Q: What chemical problem does this site pose for a binder?

A: The target, a urea ABC transporter protein from Klebsiella pneumoniae, presents strands bearing arginines beside helices bearing leucines. A binder, here a nanobody, must accommodate charged and nonpolar surfaces together. Every structure and effect described comes from a computer model, and none has been confirmed by experiment.

Q: These are the starting sequences, each numbered sequentially rather than by an antibody scheme.

Target: MQTIDIGILLSTEGTYSHLANSTLLGARHALEEINADPAYPFQLRARHINPAGELAAYSEAVSTFIAHGIRHIFGTITSASRKEIIPDLEQHNLLLWYGCPYEGFESCEQVVYLGGCPNQTLLPLLRLALDMFGIAPG

Nanobody: EVKLVESGGGLVQPGGSLRLSCAASGSISSFDSMGWYRQTPGKQRDLVADIYRDGDTKYGDSVKGRFTISRDNTKNTVYLQMNSLKPEDTAVYYCYGFKFLSGTYWGQGTQVTVSS

A model of the two together, with the target as the first chain:
């Protein structure tokens, strides 16, 4: 049984706190559904970090995720927070699964642009991420 | 609100050993993971060791093979056995506990000093 560690990087304080909290509850439900389903040959463990709207705290959170062996990060919300961490994603070959709308014309191989704010459970997003890799690369 | 209290820090010679304890005021079985960070002045906190609910462990690169994390759910305590200590291990050591929806709970820290 393989365990896959994922990070969730959302500010639960400030302007988007309601969206962030709703997303975390959805992520909990999705994790529980996946981990209860014997068809999956793995278990998911998630770690959430709240940067509290501070741009520098986003970069620190990525460093924390790396220390915990996390290579897949779900979040952020604002364009500023997404752009703040892109250099860290590129340097450390991490993937950011970004579900909010973006301004277009940005292209970063480490960012998977999902085309909209997640207003559903995280389950379909996690399944898509795993399907895109086909098999856990590690 | 679970409180975490570290103990066992102190002064030790290089090559020596210390055992840190982190006592929780409530059940530690509800944490998704628990562990230790350390901080030297002017630097960010570094992960030392992490232990998950299922017993899986992770260690920082600089302590692998020298430090061992363990826990006792019946005593609500997490331990860090520190062997082969080096001056570079000098830091304030913080116990933490993580719950997915609640975030991270931190202890107040205990000083470890490895003096040549």

Each design modifies the parent, meaning the best nanobody so far. What does p.Tyr52Lys do in CDR2?

A: Predicted affinity falls sharply. The parent's Tyr52 rests against target Arg45, whereas the lysine design cannot be placed reliably on the target. Losing the ring and putting a positive charge near an arginine are both plausible causes.

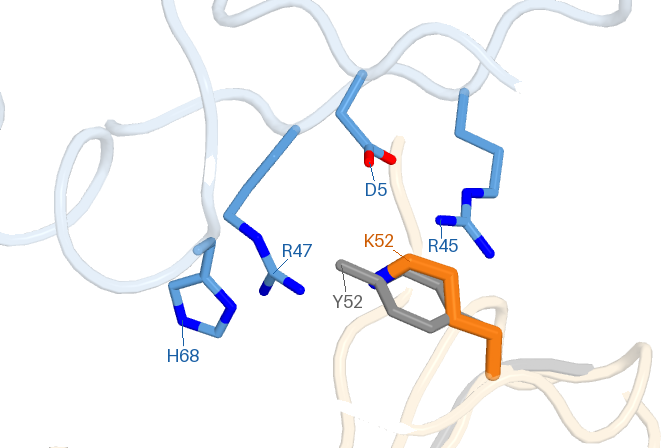
The p.Tyr52Lys replacement laid onto the parent's pose near target Asp5, Arg45, Arg47 and His68, with the old side chain gray, the new one orange and target residues blue. The close-ups each come from a single predicted structure, whose polar contacts are dashed; the text goes by what most predictions agree on, which may be fewer bonds.

Q: What about p.Phe98Glu in CDR3?

A: Predicted binding is essentially unchanged. Phe98 lies against target Arg47 and His48. Glutamate still touches Arg47 and adds a salt bridge to it, but gives up His48, so gain and loss may cancel. The parent keeps phenylalanine.

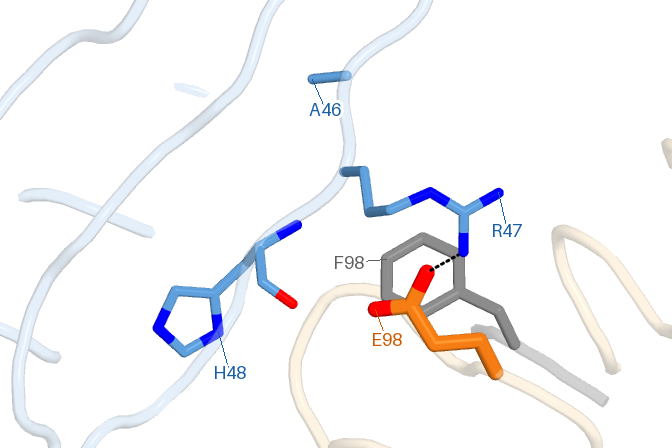
The p.Phe98Glu replacement with target Ala46, Arg47 and His48.

Q: And p.Tyr96Ile, in the same loop?

A: Predicted affinity stays about level. Tyr96 only grazes target Arg47 and His68, and isoleucine makes no lasting contact. Such a glancing touch seems to contribute little, and the parent stands.

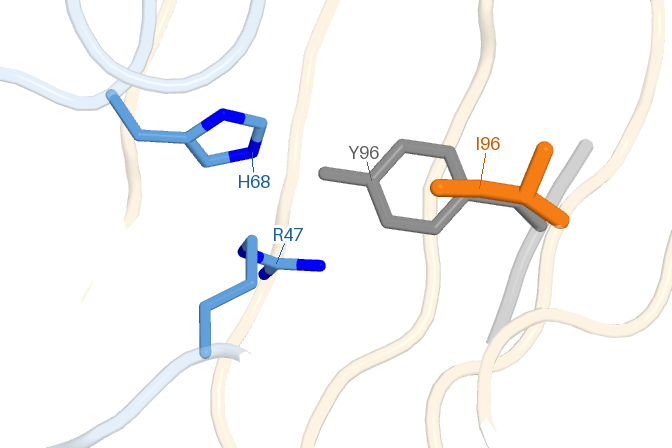
The p.Tyr96Ile replacement with target Arg47 and His68.

Q: How does p.Phe31Leu fare in CDR1?

A: It makes no real difference to predicted binding. Neither side chain at nanobody position 31 engages the target steadily. A backbone hydrogen bond appears between nanobody Leu101 and target His48, without evident benefit, and the replacement is not kept.

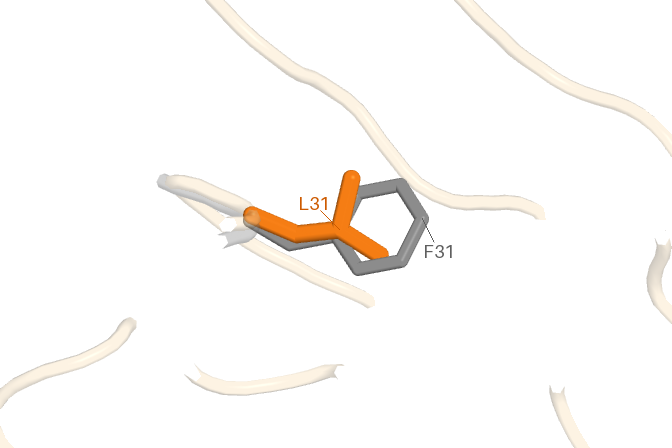
The p.Phe31Leu replacement, with no target residue close enough to be drawn.

Q: What follows from p.Asp56Ala in CDR2?

A: Predicted affinity is lower. Asp56 forms a salt bridge with target Arg45, which alanine scarcely reaches. The hydrogen bond from nanobody Asp50 to target His68 also disappears. The carboxylate probably matters both for pairing with the arginine and for holding the loop in position, and it stays.

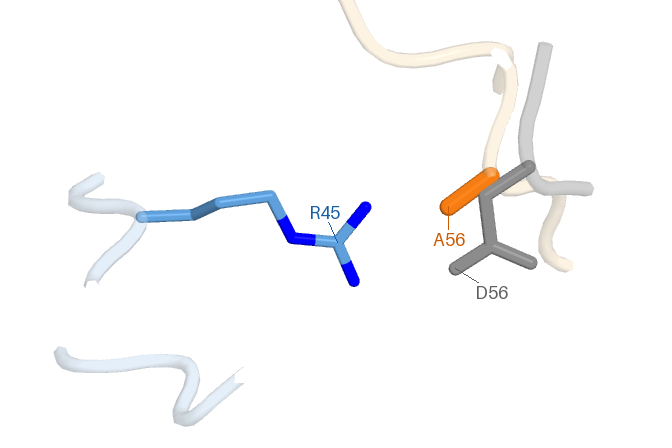
The p.Asp56Ala replacement with target Arg45.

Q: What happens with p.Ser33Thr in CDR1?

A: Predicted binding is greatly reduced. Ser33 hydrogen-bonds to target Arg47, but with threonine the model finds no dependable arrangement of the complex. Threonine retains the hydroxyl, so its methyl branch may crowd the spot, although no contact confirms this.

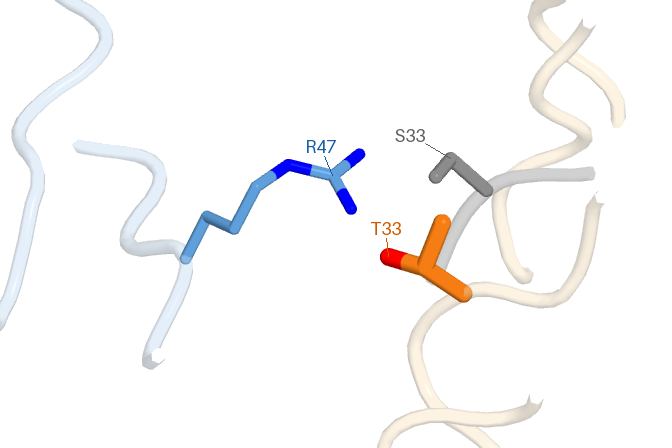
The p.Ser33Thr replacement with target Arg47.

Q: And p.Asp50Asn in CDR2?

A: Predicted affinity drops steeply. Asp50 makes a salt bridge with target Arg47, and both touches and hydrogen-bonds to target His68. The asparagine design has no trustworthy binding geometry. The amide is similar in size but neutral, so it may be costly that this removes the parent's only salt bridge to Arg47.

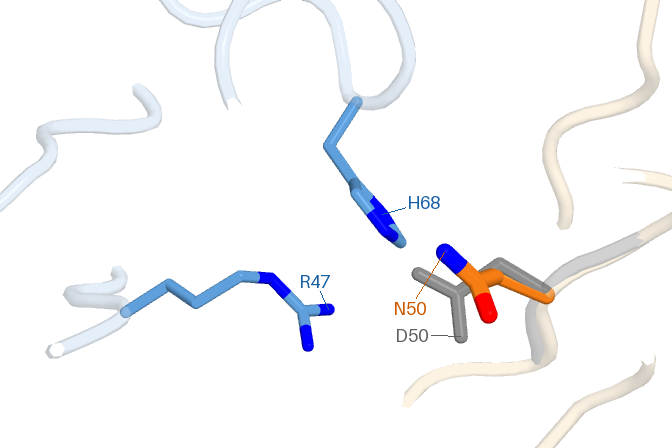
The p.Asp50Asn replacement laid onto the parent's pose near target Arg47 and His68.

Q: What does p.Ser33Asp do?

A: Predicted affinity rises. Serine's hydrogen bond to target Arg47 becomes a salt bridge. Aspartate offers a complementary charge without branching next to the backbone as threonine does, which could explain their different effects. This design becomes the parent.

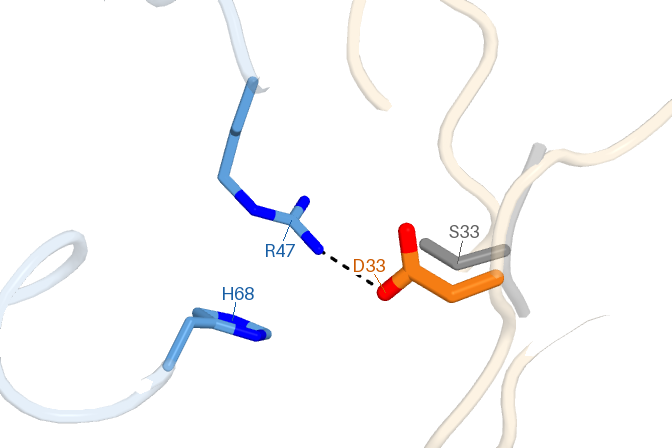
The p.Ser33Asp replacement with target Arg47 and His68.

Q: With that parent, what comes of p.Asp50Ala?

A: Predicted binding is improved. With nanobody Asp33 pairing with target Arg47, Asp50 has already lost that salt bridge and engages only target His68. Alanine hardly touches the histidine, but nanobody Tyr52 now hydrogen-bonds to it, while nanobody Lys58 loses its bond to the His68 backbone.

The likely reading is that the acid at position 50 has become dispensable, and a small side chain lets the tyrosine reach the histidine. Ala50 is carried forward alongside Asp33.

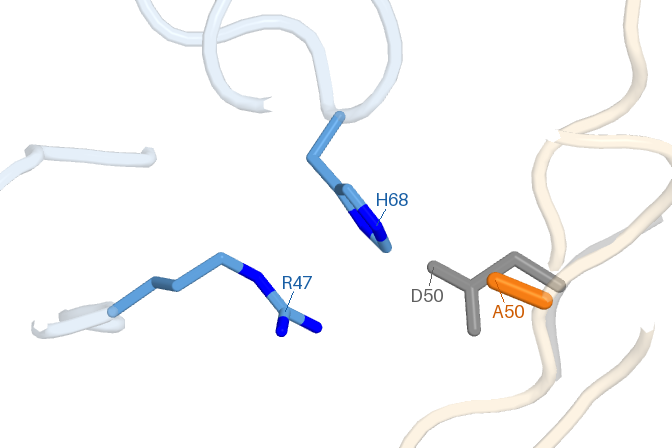
The p.Asp50Ala replacement with target Arg47 and His68.

Q: How about p.Phe98Asp?

A: Predicted affinity is much the same. Like glutamate, aspartate touches target Arg47 and forms a salt bridge with it, but loses the ring's contact with target His48. Either acid appears to make an even trade, so the parent is retained.

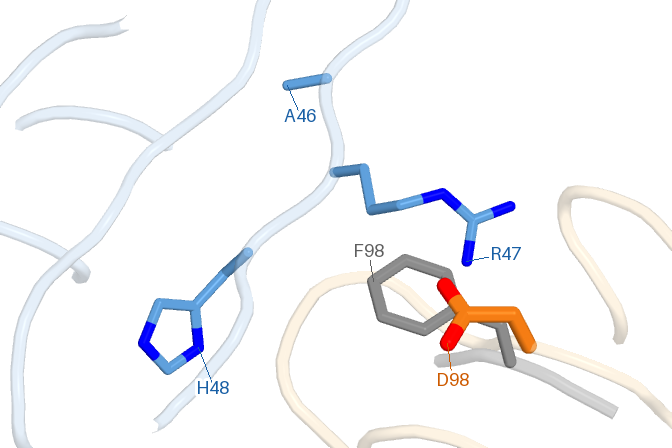
The p.Phe98Asp replacement with target Ala46, Arg47 and His48.

Q: What is the effect of p.Tyr52Met?

A: It is predicted to impair binding severely. Methionine still lies against target Arg45 but cannot reproduce tyrosine's hydrogen bond to target His68. Since lysine also fares badly, even before that bond exists, the flat aromatic ring probably matters as well as the hydroxyl.

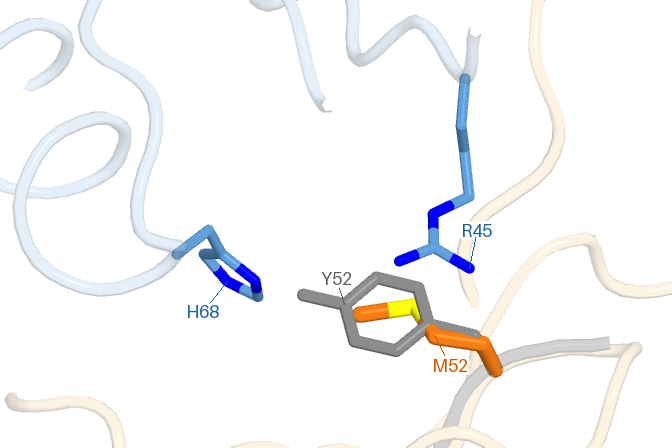
The p.Tyr52Met replacement with target Arg45 and His68.

Q: And p.Lys58Leu, further along CDR2?

A: Predicted affinity is far lower. Lys58 forms a salt bridge with target Asp5 and rests on target His68, though it also sits near the positive charge of target Arg45. With leucine, the model cannot settle on a docked structure. Lysine's reach and charge seem to be worth more than any relief from repulsion.

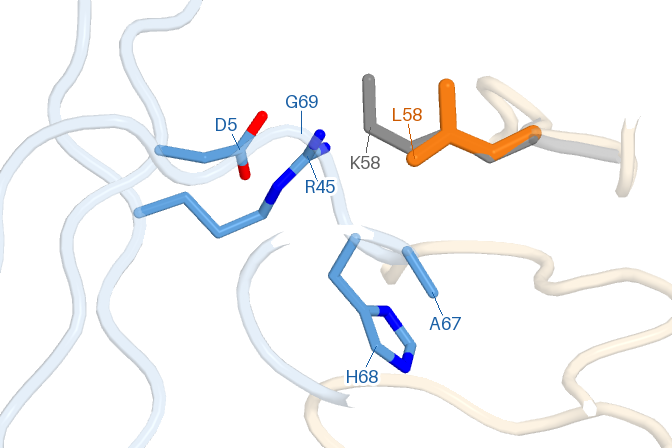
The p.Lys58Leu replacement laid onto the parent's pose near target Asp5, Arg45, Ala67, His68 and Gly69.

Q: What does p.Phe98Tyr bring?

A: It is predicted to improve binding. The ring stays against target Arg47, and the packing against target His48 gives way to a hydrogen bond with that residue's backbone. Unlike the acids, tyrosine engages both residues, and its added hydroxyl plausibly accounts for the gain over phenylalanine. Tyr98 joins Asp33 and Ala50 in the parent.

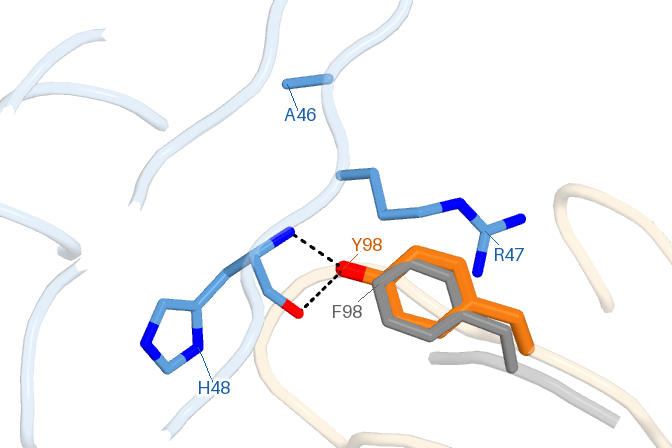
The p.Phe98Tyr replacement with target Ala46, Arg47 and His48.

Q: What happens with p.Thr104Asp in CDR3?

A: Predicted binding is about unchanged. Thr104 has no persistent contact, while aspartate forms a salt bridge with target Arg47. Meanwhile, nanobody Phe100 loses touch with target Leu24. That loss may offset the gain, or an arginine already paired with nanobody Asp33 may have little more to give. Threonine stays.

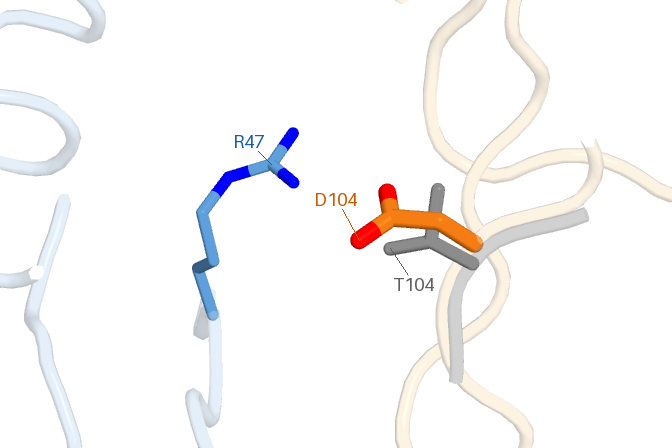
The p.Thr104Asp replacement with target Arg47.

Q: And p.Phe100Pro, also in CDR3?

A: Predicted affinity falls drastically. Phe100 nestles among target Ile8, Leu24, Arg28, Leu31, Ala46 and His48, whereas proline keeps no stable contact. Framework Gln44 of the nanobody also stops packing against target Glu60. The large ring probably anchors the loop on this mostly nonpolar patch, although proline's constraint on the backbone could add to the damage.

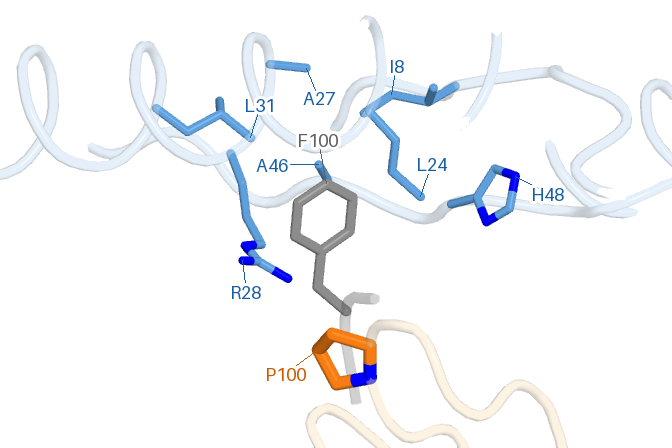
The p.Phe100Pro replacement with target Ile8, Leu24, Ala27, Arg28, Leu31, Ala46 and His48.

Q: How does p.Ala50Asn fare?

A: Predicted binding is reduced. Asparagine presses against target His68 more than alanine does, but the hydrogen bond from nanobody Tyr52 to that histidine is lost. As with aspartate here, a larger side chain appears to get in the tyrosine's way. The parent keeps alanine.

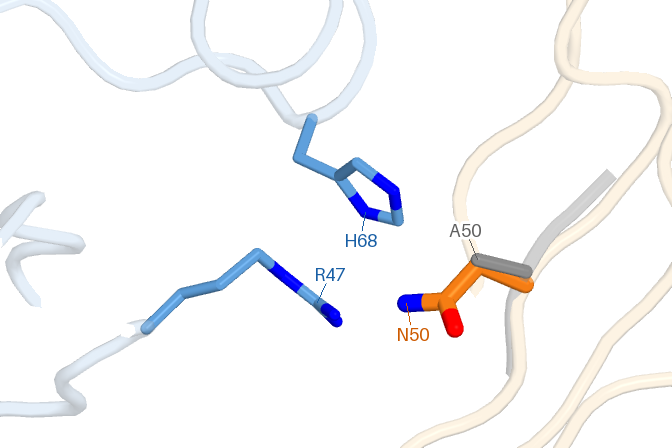
The p.Ala50Asn replacement with target Arg47 and His68.

Q: What about p.Ser30Ile in CDR1?

A: Predicted affinity holds roughly steady. Neither serine nor isoleucine maintains contact with the target, so the extra nonpolar surface apparently has nothing to lean on. The replacement is not adopted.

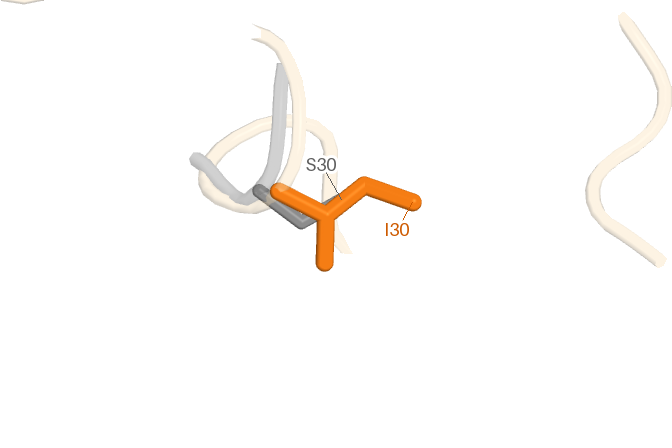
The p.Ser30Ile replacement, with no target residue close enough to be drawn.

Q: Which design is best overall?

A: It is p.Ser33Asp/p.Asp50Ala/p.Phe98Tyr. Its predicted affinity is far higher than that of the starting nanobody, and its interface is modelled with confidence.

Final nanobody: EVKLVESGGGLVQPGGSLRLSCAASGSISSFDDMGWYRQTPGKQRDLVAAIYRDGDTKYGDSVKGRFTISRDNTKNTVYLQMNSLKPEDTAVYYCYGYKFLSGTYWGQGTQVTVSS

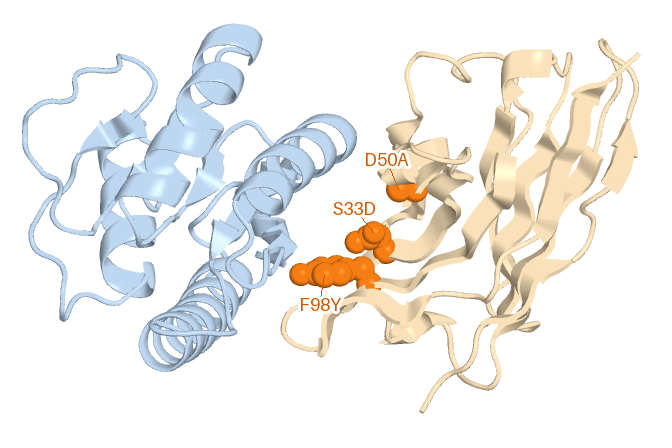
The whole final complex, with the target pale blue, the nanobody pale orange and the side chains that differ from the start as orange spheres.

Q: What does this target want from a binder?

A: The predictions favor well-placed acids facing the strand arginines: nanobody Asp33 for target Arg47, and nanobody Asp54 and Asp56 for target Arg45. They also favor aromatic rings. Nanobody Tyr52 lies on Arg45 and hydrogen-bonds to target His68, Tyr98 lies on Arg47 and bonds to the target His48 backbone, and Phe100 covers the nonpolar patch with Leu101 beside it.

Nanobody position 50 does best small, at least with Asp33 present. Lysine is preferred to leucine at 58, although its salt bridge to target Asp5 is absent from the final model. The nanobody framework contributes too, with Tyr37 and Leu47 meeting target His68 and Gln44 meeting target Glu60, but these positions and Asp54 and Leu101 are untested by replacement.

On the nanobody, the predictions argue against losing the ring at 52 or 100, removing the acid at 56, and placing threonine at 33 or asparagine at 50. Further acids facing target Arg47 from 98 or 104 bring no predicted gain, nor do the replacements at the peripheral positions 30, 31 and 96.